Side-chain preferences of a minibinder against a bacterial nucleotidyltransferase domain protein

The target is a bacterial nucleotidyltransferase domain protein, possibly a single domain of it, with the sequence: MNAAMRDRQDIVNKIKESLVKVYNPSSIYIFVSYAWGTPDEDSDLDFAVIVPDSDLTMAERIRLSYKDLWGIGIPTDILVYTESEIQERLQYKSSLQYKIIHEGSKIYEAA

The starting minibinder has the sequence: SKEEAAKFAVFLGFQMRKMLRVDASKITEDHEPYLAMLLVLVEDAAKNDEMKAAVKERGLGDSIKRMKKKLDEMIKLGKLPEIAKKIKKSLEKI

In silico complex, binder last:
């Protein structure tokens, strides 16, 4: 593993640890989004945080952690869904949520 | 701080650039979480003079103008119009 790949994995781990502390999630995925067109080798990785339940809007959930993200110095997107929000959209194979679960990589799961 | 405001402006510019690459007619529900991030950023910038100054220093004025136009097109087309209206309202204060 070269130094560039080690540094990237260290950054992903730091972001994961921060997200676990903030959200106490069921799971976290990393994925490449189709929202910006067909992904390629240069596409950024996004984080999807899945929480059991929330009374907050998506924007309110994101507000809990976004300053930590830009403090790390790497711009990245964090999407914060509830389990029911994910489940509702899994029936649509073209949806972002379906692609997160089926094409993304689960990097955290609560016991 | 001034350093935190500069990092904020870089992050805001990045988020706007990504949205500006997508035609308003192609905006779907898949873009909603990304628009939610943009809303958080512009609401905070609208309330903070240090962040406003950093936005100006980074030269984001043209990007903001283009973003307002795109948000207007989204509203006209009925593409996520409620969040688009909120973002536009906050951008007008920057």
């Amino acid at each position: 593993m070269n130094a560039a790949m080690r540094d990237r994995q260290d950054i992903v781990n730091k972001i994961k640890e921060s997200l676990v502390k903030v959200y106490n999630p069921s799971s976290i995925y990393i994925f490449v989004s189709y929202a910006w067109g067909t992904p390629d080798e240069d596409s950024d990785l996004d984080f999807a945080v899945i929480v059991p339940d929330s009374d907050l809007t998506m924007a309110e959930r994101i507000r809990l952690s976004y300053k930590d993200l830009w403090g790390i110095g790497i711009p990245t997107d964090i999407l914060v869904y509830t389990e029911s929000e994910i489940q509702e959209r899994l029936q649509y194979k073209s949806s972002l949520q379906y692609k997160i679960i089926h094409e993304g990589s689960k990097i955290y799961e609560a016991a | 701080s001034k350093e935190e405001a500069a990092k904020f402006a870089v992050f805001l510019g990045f988020q706007m650039r990504k949205m500006l690459r997508v035609d308003a007619s192609k905006i779907t529900e898949d873009h909603e979480p990304y628009l939610a991030m943009l809303l958080v950023l512009v609401e905070d910038a609208a309330k903070n003079d240090e962040m406003k100054a950093a936005v100006k220093e980074r030269g984001l004025g043209d990007s903001i103008k283009r973003m307002k136009k795109k948000l207007d097109e989204m509203i006209k087309l009925g593409k996520l119009p409620e969040i688009a209206k909120k973002i536009k309202k906050s951008l007008e204060k920057i």

All structures and changes in binding described here are computed predictions, and none has been measured.

The first candidate is Q15K/H31S/V40A. In the starting binder, Gln15 hydrogen bonds to target Asp77, His31 meets target Ala35 and Trp36, and Val40 rests against target Ala59, Arg63 and Tyr66. The combination is predicted to be damaging and is discarded. Lys15 forms a salt bridge with Asp77, but Ser31 loses the histidine's hydrogen bond to the Ala35 backbone and Ala40 no longer reaches Ala59. The smaller side chains probably give up more than the new charge pair supplies.

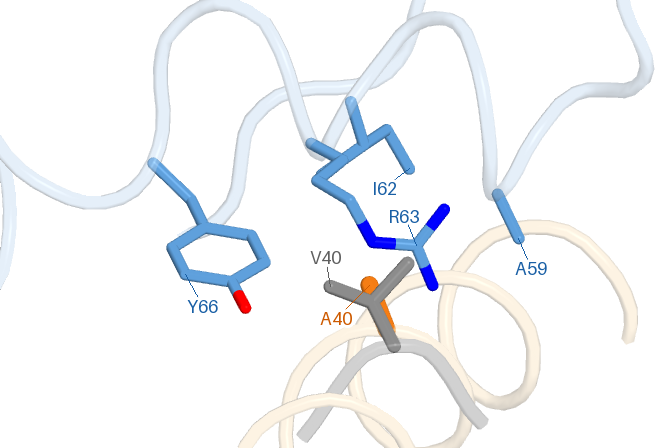
V40A beside target Ala59, Ile62, Arg63 and Tyr66, with the old side chain in gray, the new one in orange and target residues in blue. Only one of the repeated predictions is pictured each time, with dashes for its possible hydrogen bonds; the text follows the consensus of the predictions, so the two can differ.

In F14V/K18W/Y34H, the outgoing Phe14 touches target Pro75, Lys18 pairs with target Asp77, and Tyr34 hydrogen bonds to target Ser33 and Asp46. This candidate is predicted to be deleterious. Val14 keeps its contact and Trp18 lies across target Trp36, Asp44 and Pro75, but the salt bridge is gone. His34 bonds to Asp77 in place of the tyrosine's partners, and these polar losses may explain the decline.

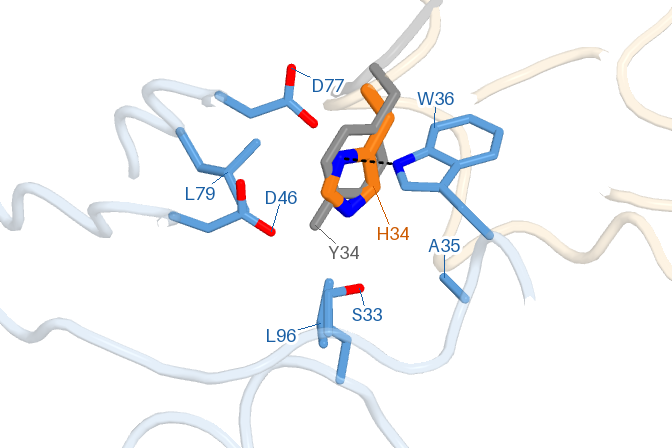
Y34H among target Ser33, Trp36, Asp46, Asp77 and Leu79.

E4L/Q15E replaces Glu4, which only grazes target Trp70, and Gln15, the hydrogen-bond partner of target Asp77. The pair is predicted to be advantageous and becomes the parent sequence. Leu4 now settles against Trp70, whereas Glu15 puts a negative charge near Asp77, which would ordinarily be unfavorable. Hydrophobic contact with the indole ring is the likelier source of the gain, although neither mutation is tested alone.

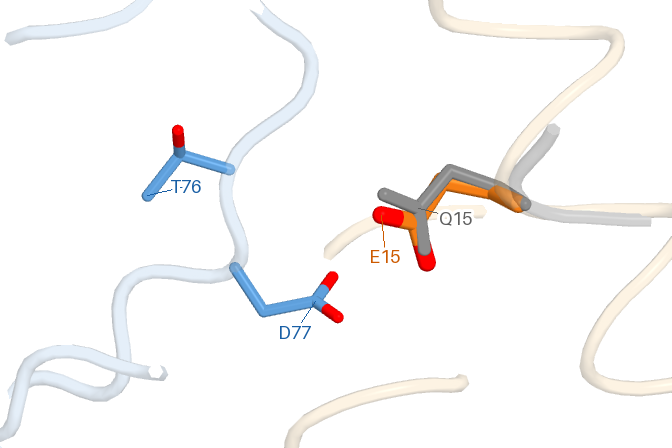
Q15E next to target Thr76 and Asp77.

K7I/L41E alters Lys7, at the fringe of target Trp70 and Gly71, and Leu41, which lies against Trp70. A damaging effect is predicted. Ile7 gains contact with Trp70, but binder Leu4 loses it, and Glu41 meets target Tyr66 instead. A carboxylate plausibly pays a desolvation cost among these aromatic rings.

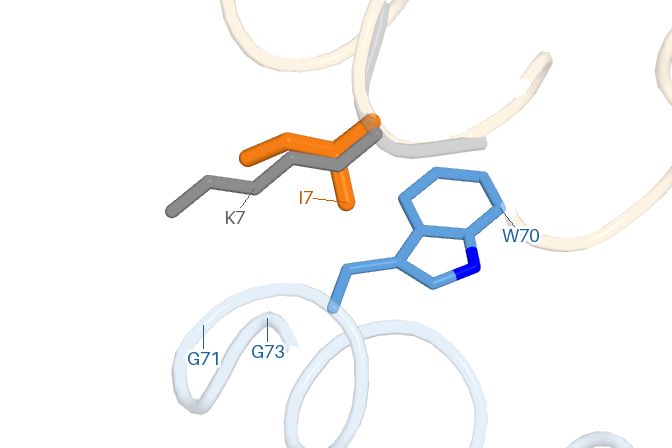
K7I near target Trp70, Gly71 and Gly73.

The next candidate is D30T/L41W/E43A. Binder Asp30 hydrogen bonds to the backbone of target Leu96, Leu41 touches target Trp70, and Glu43 forms a salt bridge with target Arg63. Together the mutations are predicted to be deleterious. Trp41 spans target Tyr66 and Trp70, but Thr30 scarcely reaches the target and Ala43 makes no lasting contact. The added aromatic surface apparently cannot make up for the missing polar interactions.

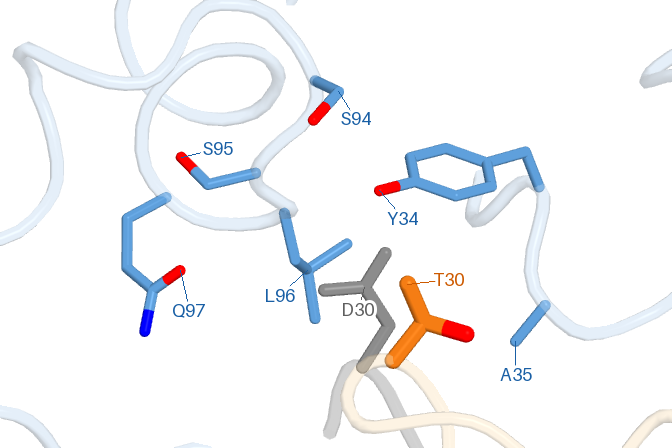
D30T with target Ala35, Ser95, Leu96 and Gln97.

F8Y/H31Q/Y34R changes Phe8, which sits on target Trp70, His31, which bonds to the target Ala35 backbone, and Tyr34, which lies among target Trp36, Asp46, Asp77 and Leu79. It is predicted to be severely damaging. Tyr8 stays on Trp70, and Arg34 forms salt bridges with Asp46 and Asp77, yet the packing of the Tyr34 ring disappears and Gln31 lacks the backbone bond. Complementary charge may be a poor substitute for shape at this acidic site.

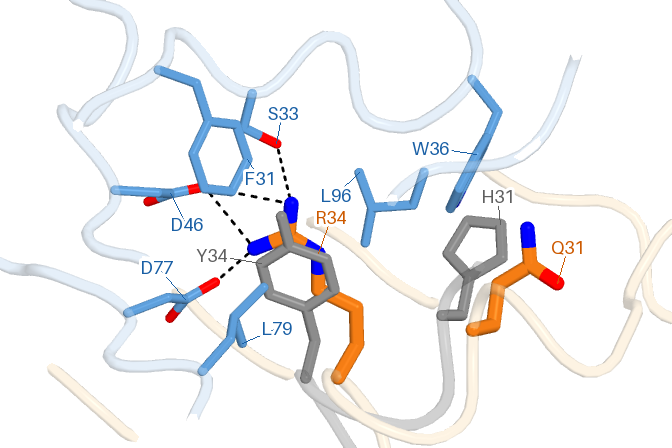
Y34R and H31Q with target Ser33, Trp36, Asp46, Asp77 and Leu79.

F11Y/L39Q involves Phe11, which contacts target Leu69, Trp70, Pro75 and Thr76, and Leu39, which only brushes target Ala59. The mutations are predicted to be tolerated, without a gain, and are not retained. Tyr11 remains against Trp70 and Pro75 and hydrogen bonds to the Thr76 backbone, while Gln39 stays peripheral. The new bond may simply offset the packing that is lost.

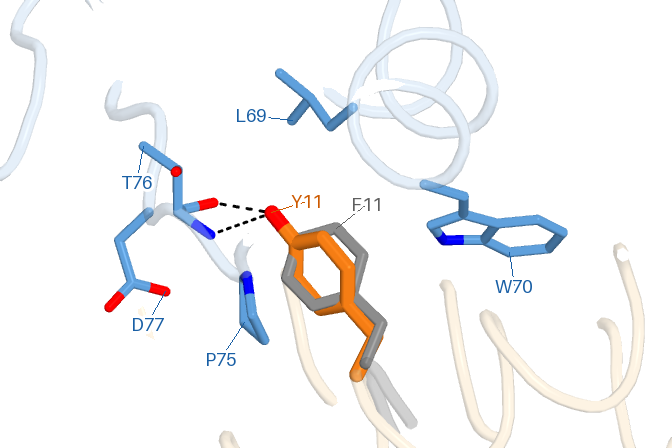
F11Y beside target Leu69, Trp70, Pro75 and Thr76.

The single mutation K7R exchanges a lysine that makes only glancing contact with target Trp70 and Gly71. It is predicted to be neutral, and the parent sequence stands. Arg7 hydrogen bonds to the Gly71 backbone, but such a bond at the rim of the interface may be worth little more than one to water.

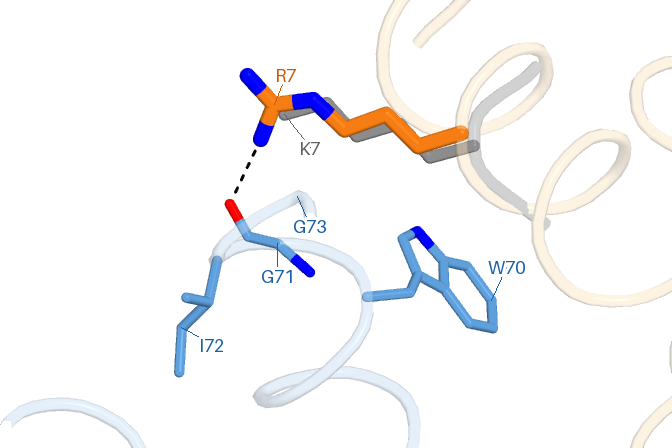
K7R alongside target Trp70, Gly71, Ile72 and Gly73.

L4I/M37K replaces Leu4, which rests on target Trp70, and Met37, which touches target Ile62. The result is predicted to be deleterious. Ile4 keeps its partner, and Lys37 retains Ile62 while adding a salt bridge to target Asp77 and a hydrogen bond to the target Thr76 backbone. However, binder Leu41 loses Trp70 and binder Asp44 loses its hydrogen bond to target Tyr66. These neighboring losses, perhaps with the cost of partly burying a charge, seem to outweigh the additions.

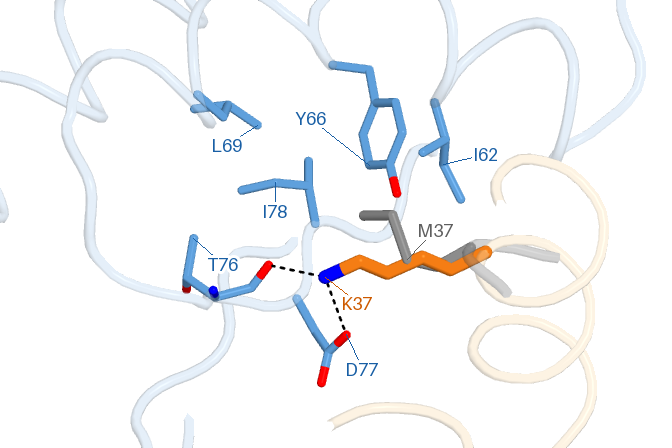
M37K among target Ile62, Tyr66, Thr76 and Asp77.

K7R/F14E/V40I combines the earlier exchange of the peripheral Lys7 with mutations of Phe14, which contacts target Asp44 and Pro75, and Val40, which sits among target Ala59, Ile62, Arg63 and Tyr66. This candidate is predicted to be beneficial and takes over as the parent sequence. Arg7 bonds to the backbone of target Trp70 and Gly73, Glu14 approaches the like charge of target Asp44, and Ile40 keeps the valine's partners. Since K7R alone is predicted to be neutral, fuller packing by isoleucine is a reasonable explanation, though no candidate isolates it.

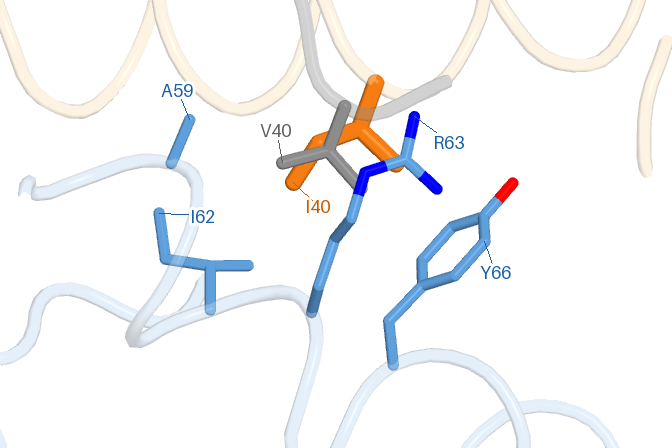
V40I with target Ala59, Ile62, Arg63 and Tyr66.

E15Y/L41Y puts tyrosines in place of Glu15, which lies near target Asp77, and Leu41, which in this parent touches target Tyr66 and Trp70. The pair is predicted to be strongly deleterious. Tyr15 hydrogen bonds to Asp77 and meets target Trp36, while Tyr41 keeps only Trp70. Elsewhere, binder His31 loses Trp36, Phe11 loses target Thr76 and Arg7 loses its bond to target Gly73, which suggests that the larger rings disturb the fit of their neighbors.

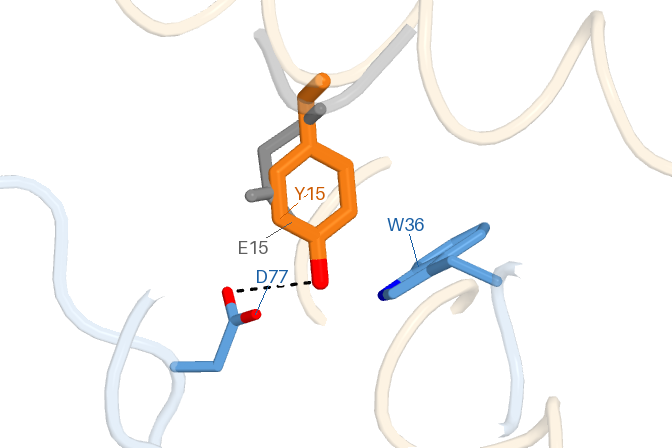
E15Y beside target Trp36 and Asp77.

In P33L/L41F, the residues replaced are Pro33, set against target Met58, Leu79 and Tyr81, and Leu41, against target Tyr66 and Trp70. A severely damaging effect is predicted. Both new side chains keep the same partners, and contacts elsewhere are both gained and lost, so the contacts do not account for so large a decline. Proline may help to shape the start of the binder's second helix, or the added bulk may fit poorly.

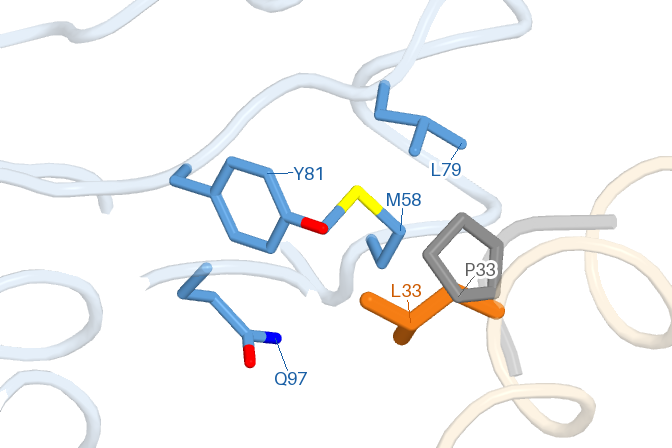
P33L next to target Met58, Leu79 and Tyr81.

V42A shortens a valine on the second helix that has no lasting contact with the target. The mutation is predicted to be advantageous and is carried into the parent sequence. Ala42 makes no lasting contact either, but binder Phe8 now reaches target Tyr66 and Pro75, and Glu32 reaches target Met58. Other contacts lapse, including the salt bridge from binder Asp44 to target Arg63. The effect is presumably indirect, perhaps through a small adjustment in how the binder's helices sit together.

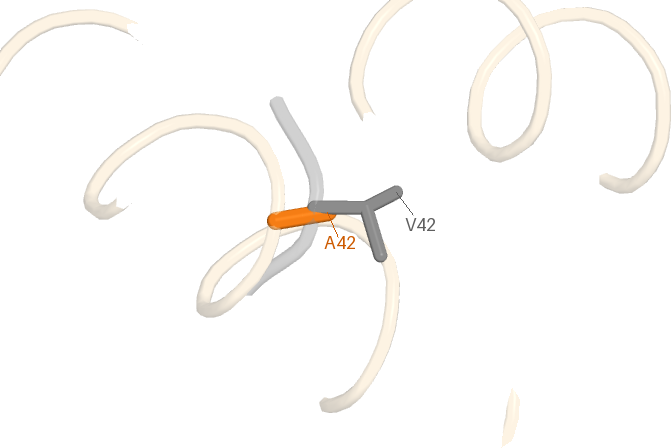
V42A, with no target residue near enough to be drawn.

F11L replaces the phenylalanine that now lies along target Pro75, Thr76 and Asp77. On its own, it is predicted to be highly deleterious. Leu11 retains only Pro75, and binder Phe8 loses its contact with that proline. Given that the candidate with tyrosine here is predicted to be tolerated, this stretch of the target appears to need a broad aromatic ring, with hydrophobicity alone being insufficient.

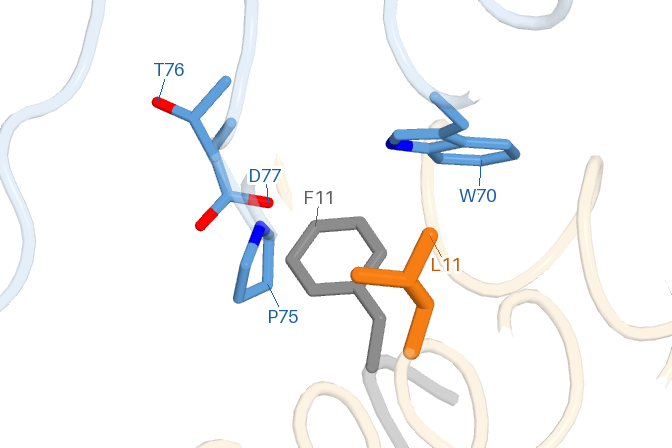
F11L with target Trp70, Pro75, Thr76 and Asp77.

A5G/E15D/E43L alters Ala5, which touches target Trp70, Glu15, near target Asp77, and Glu43, the salt-bridge partner of target Arg63. The combination is predicted to be very damaging. Gly5 loses contact, Asp15 still faces a like charge, Leu43 hardly reaches Arg63, and the binder shifts on the target. Loss of the salt bridge and the poor helix propensity of glycine could both contribute.

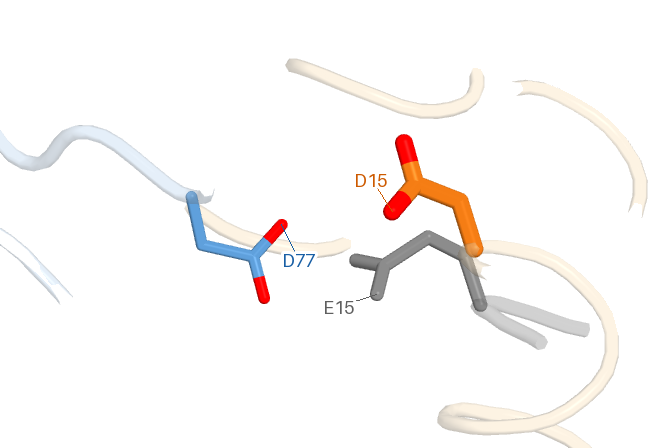
E15D near target Asp77.

F8M/K18S/I40T changes residues on two helices. Binder Phe8 contacts target Tyr66, Trp70 and Pro75, Lys18 lies on target Trp36 while pairing with Asp77, and Ile40 meets target Ile62, Arg63 and Tyr66. These mutations are predicted to be strongly deleterious. Met8 keeps only Tyr66, and Ser18 stays by Trp36 without the salt bridge. Thr40 remains against Arg63 and Tyr66, with a backbone hydrogen bond to Arg63, but trades Ile62 for target Ala59. Reduced nonpolar packing and the missing charge pair are both plausible causes.

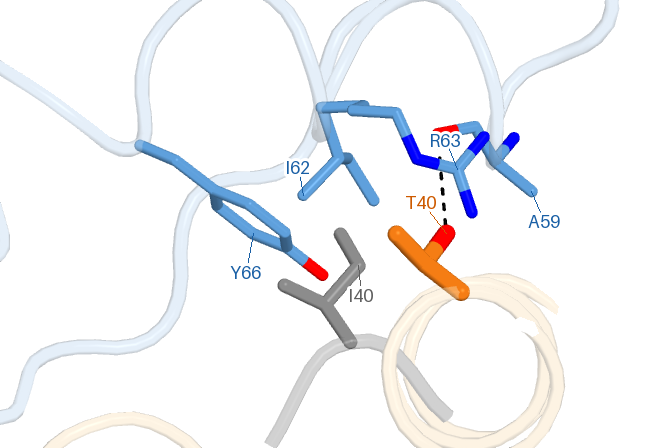
I40T among target Ala59, Ile62, Arg63 and Tyr66.

F8Y/E43S adds a hydroxyl to Phe8, which sits among target Tyr66, Trp70 and Pro75, and replaces Glu43, which pairs with target Arg63. The candidate is predicted to be severely damaging. Tyr8 holds the two aromatic partners but not Pro75, and Ser43 only grazes Arg63. Every candidate that carries Tyr8 or removes Glu43 fares worse in the predictions, but neither change is made alone, so the cost may come from either or both.

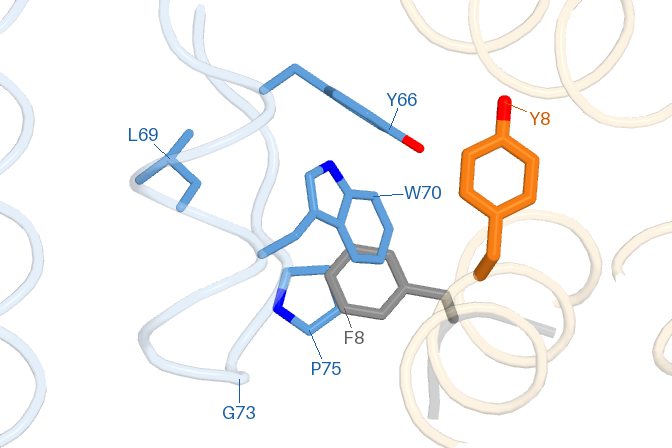
F8Y beside target Tyr66, Leu69, Trp70 and Pro75.

The best design overall carries E4L/K7R/F14E/Q15E/V40I/V42A and is predicted to bind far better than the starting minibinder, with a confidently modelled interface. Its sequence is: SKELAARFAVFLGEEMRKMLRVDASKITEDHEPYLAMLLILAEDAAKNDEMKAAVKERGLGDSIKRMKKKLDEMIKLGKLPEIAKKIKKSLEKI

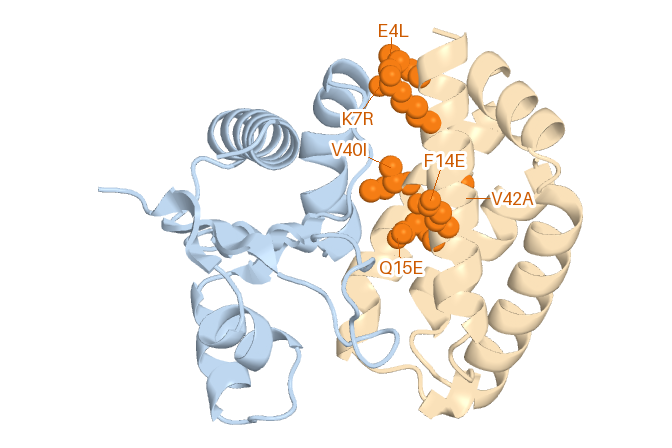
The whole final complex, with the target in pale blue, the binder in pale orange and the side chains that differ from the start as orange spheres.

Against this target, the predictions favor a first helix that lays nonpolar side chains over target Tyr66, Trp70 and Pro75, as binder Leu4, Ala5, Phe8 and Phe11 do. The clearest requirement is an aromatic ring at position 11. On the second helix they favor aliphatic residues of moderate size, Ile40 and Leu41, along the target helix that carries Ile62 and Tyr66, together with Pro33 against target Met58 and Leu79. Alanine is preferred to valine at position 42, although it lies outside the contact surface.

The favored designs also keep a set of polar anchors, though the evidence for each comes from combined mutations. Binder Tyr34 both packs and hydrogen bonds at the site around target Ser33 and Asp46, Lys18 pairs with target Asp77, Glu43 pairs with target Arg63, and Asp30 and His31 bond to the target backbone at Leu96 and Ala35, respectively. The predictions argue against removing these anchors, replacing Phe8, shrinking position 40 or making it polar, and placing a carboxylate or an aromatic ring at position 41. They also give little support to choosing residues by charge alone, since candidates with new salt bridges to target Asp77 all fare worse, while the best design accommodates Glu14 and Glu15 beside acidic target residues.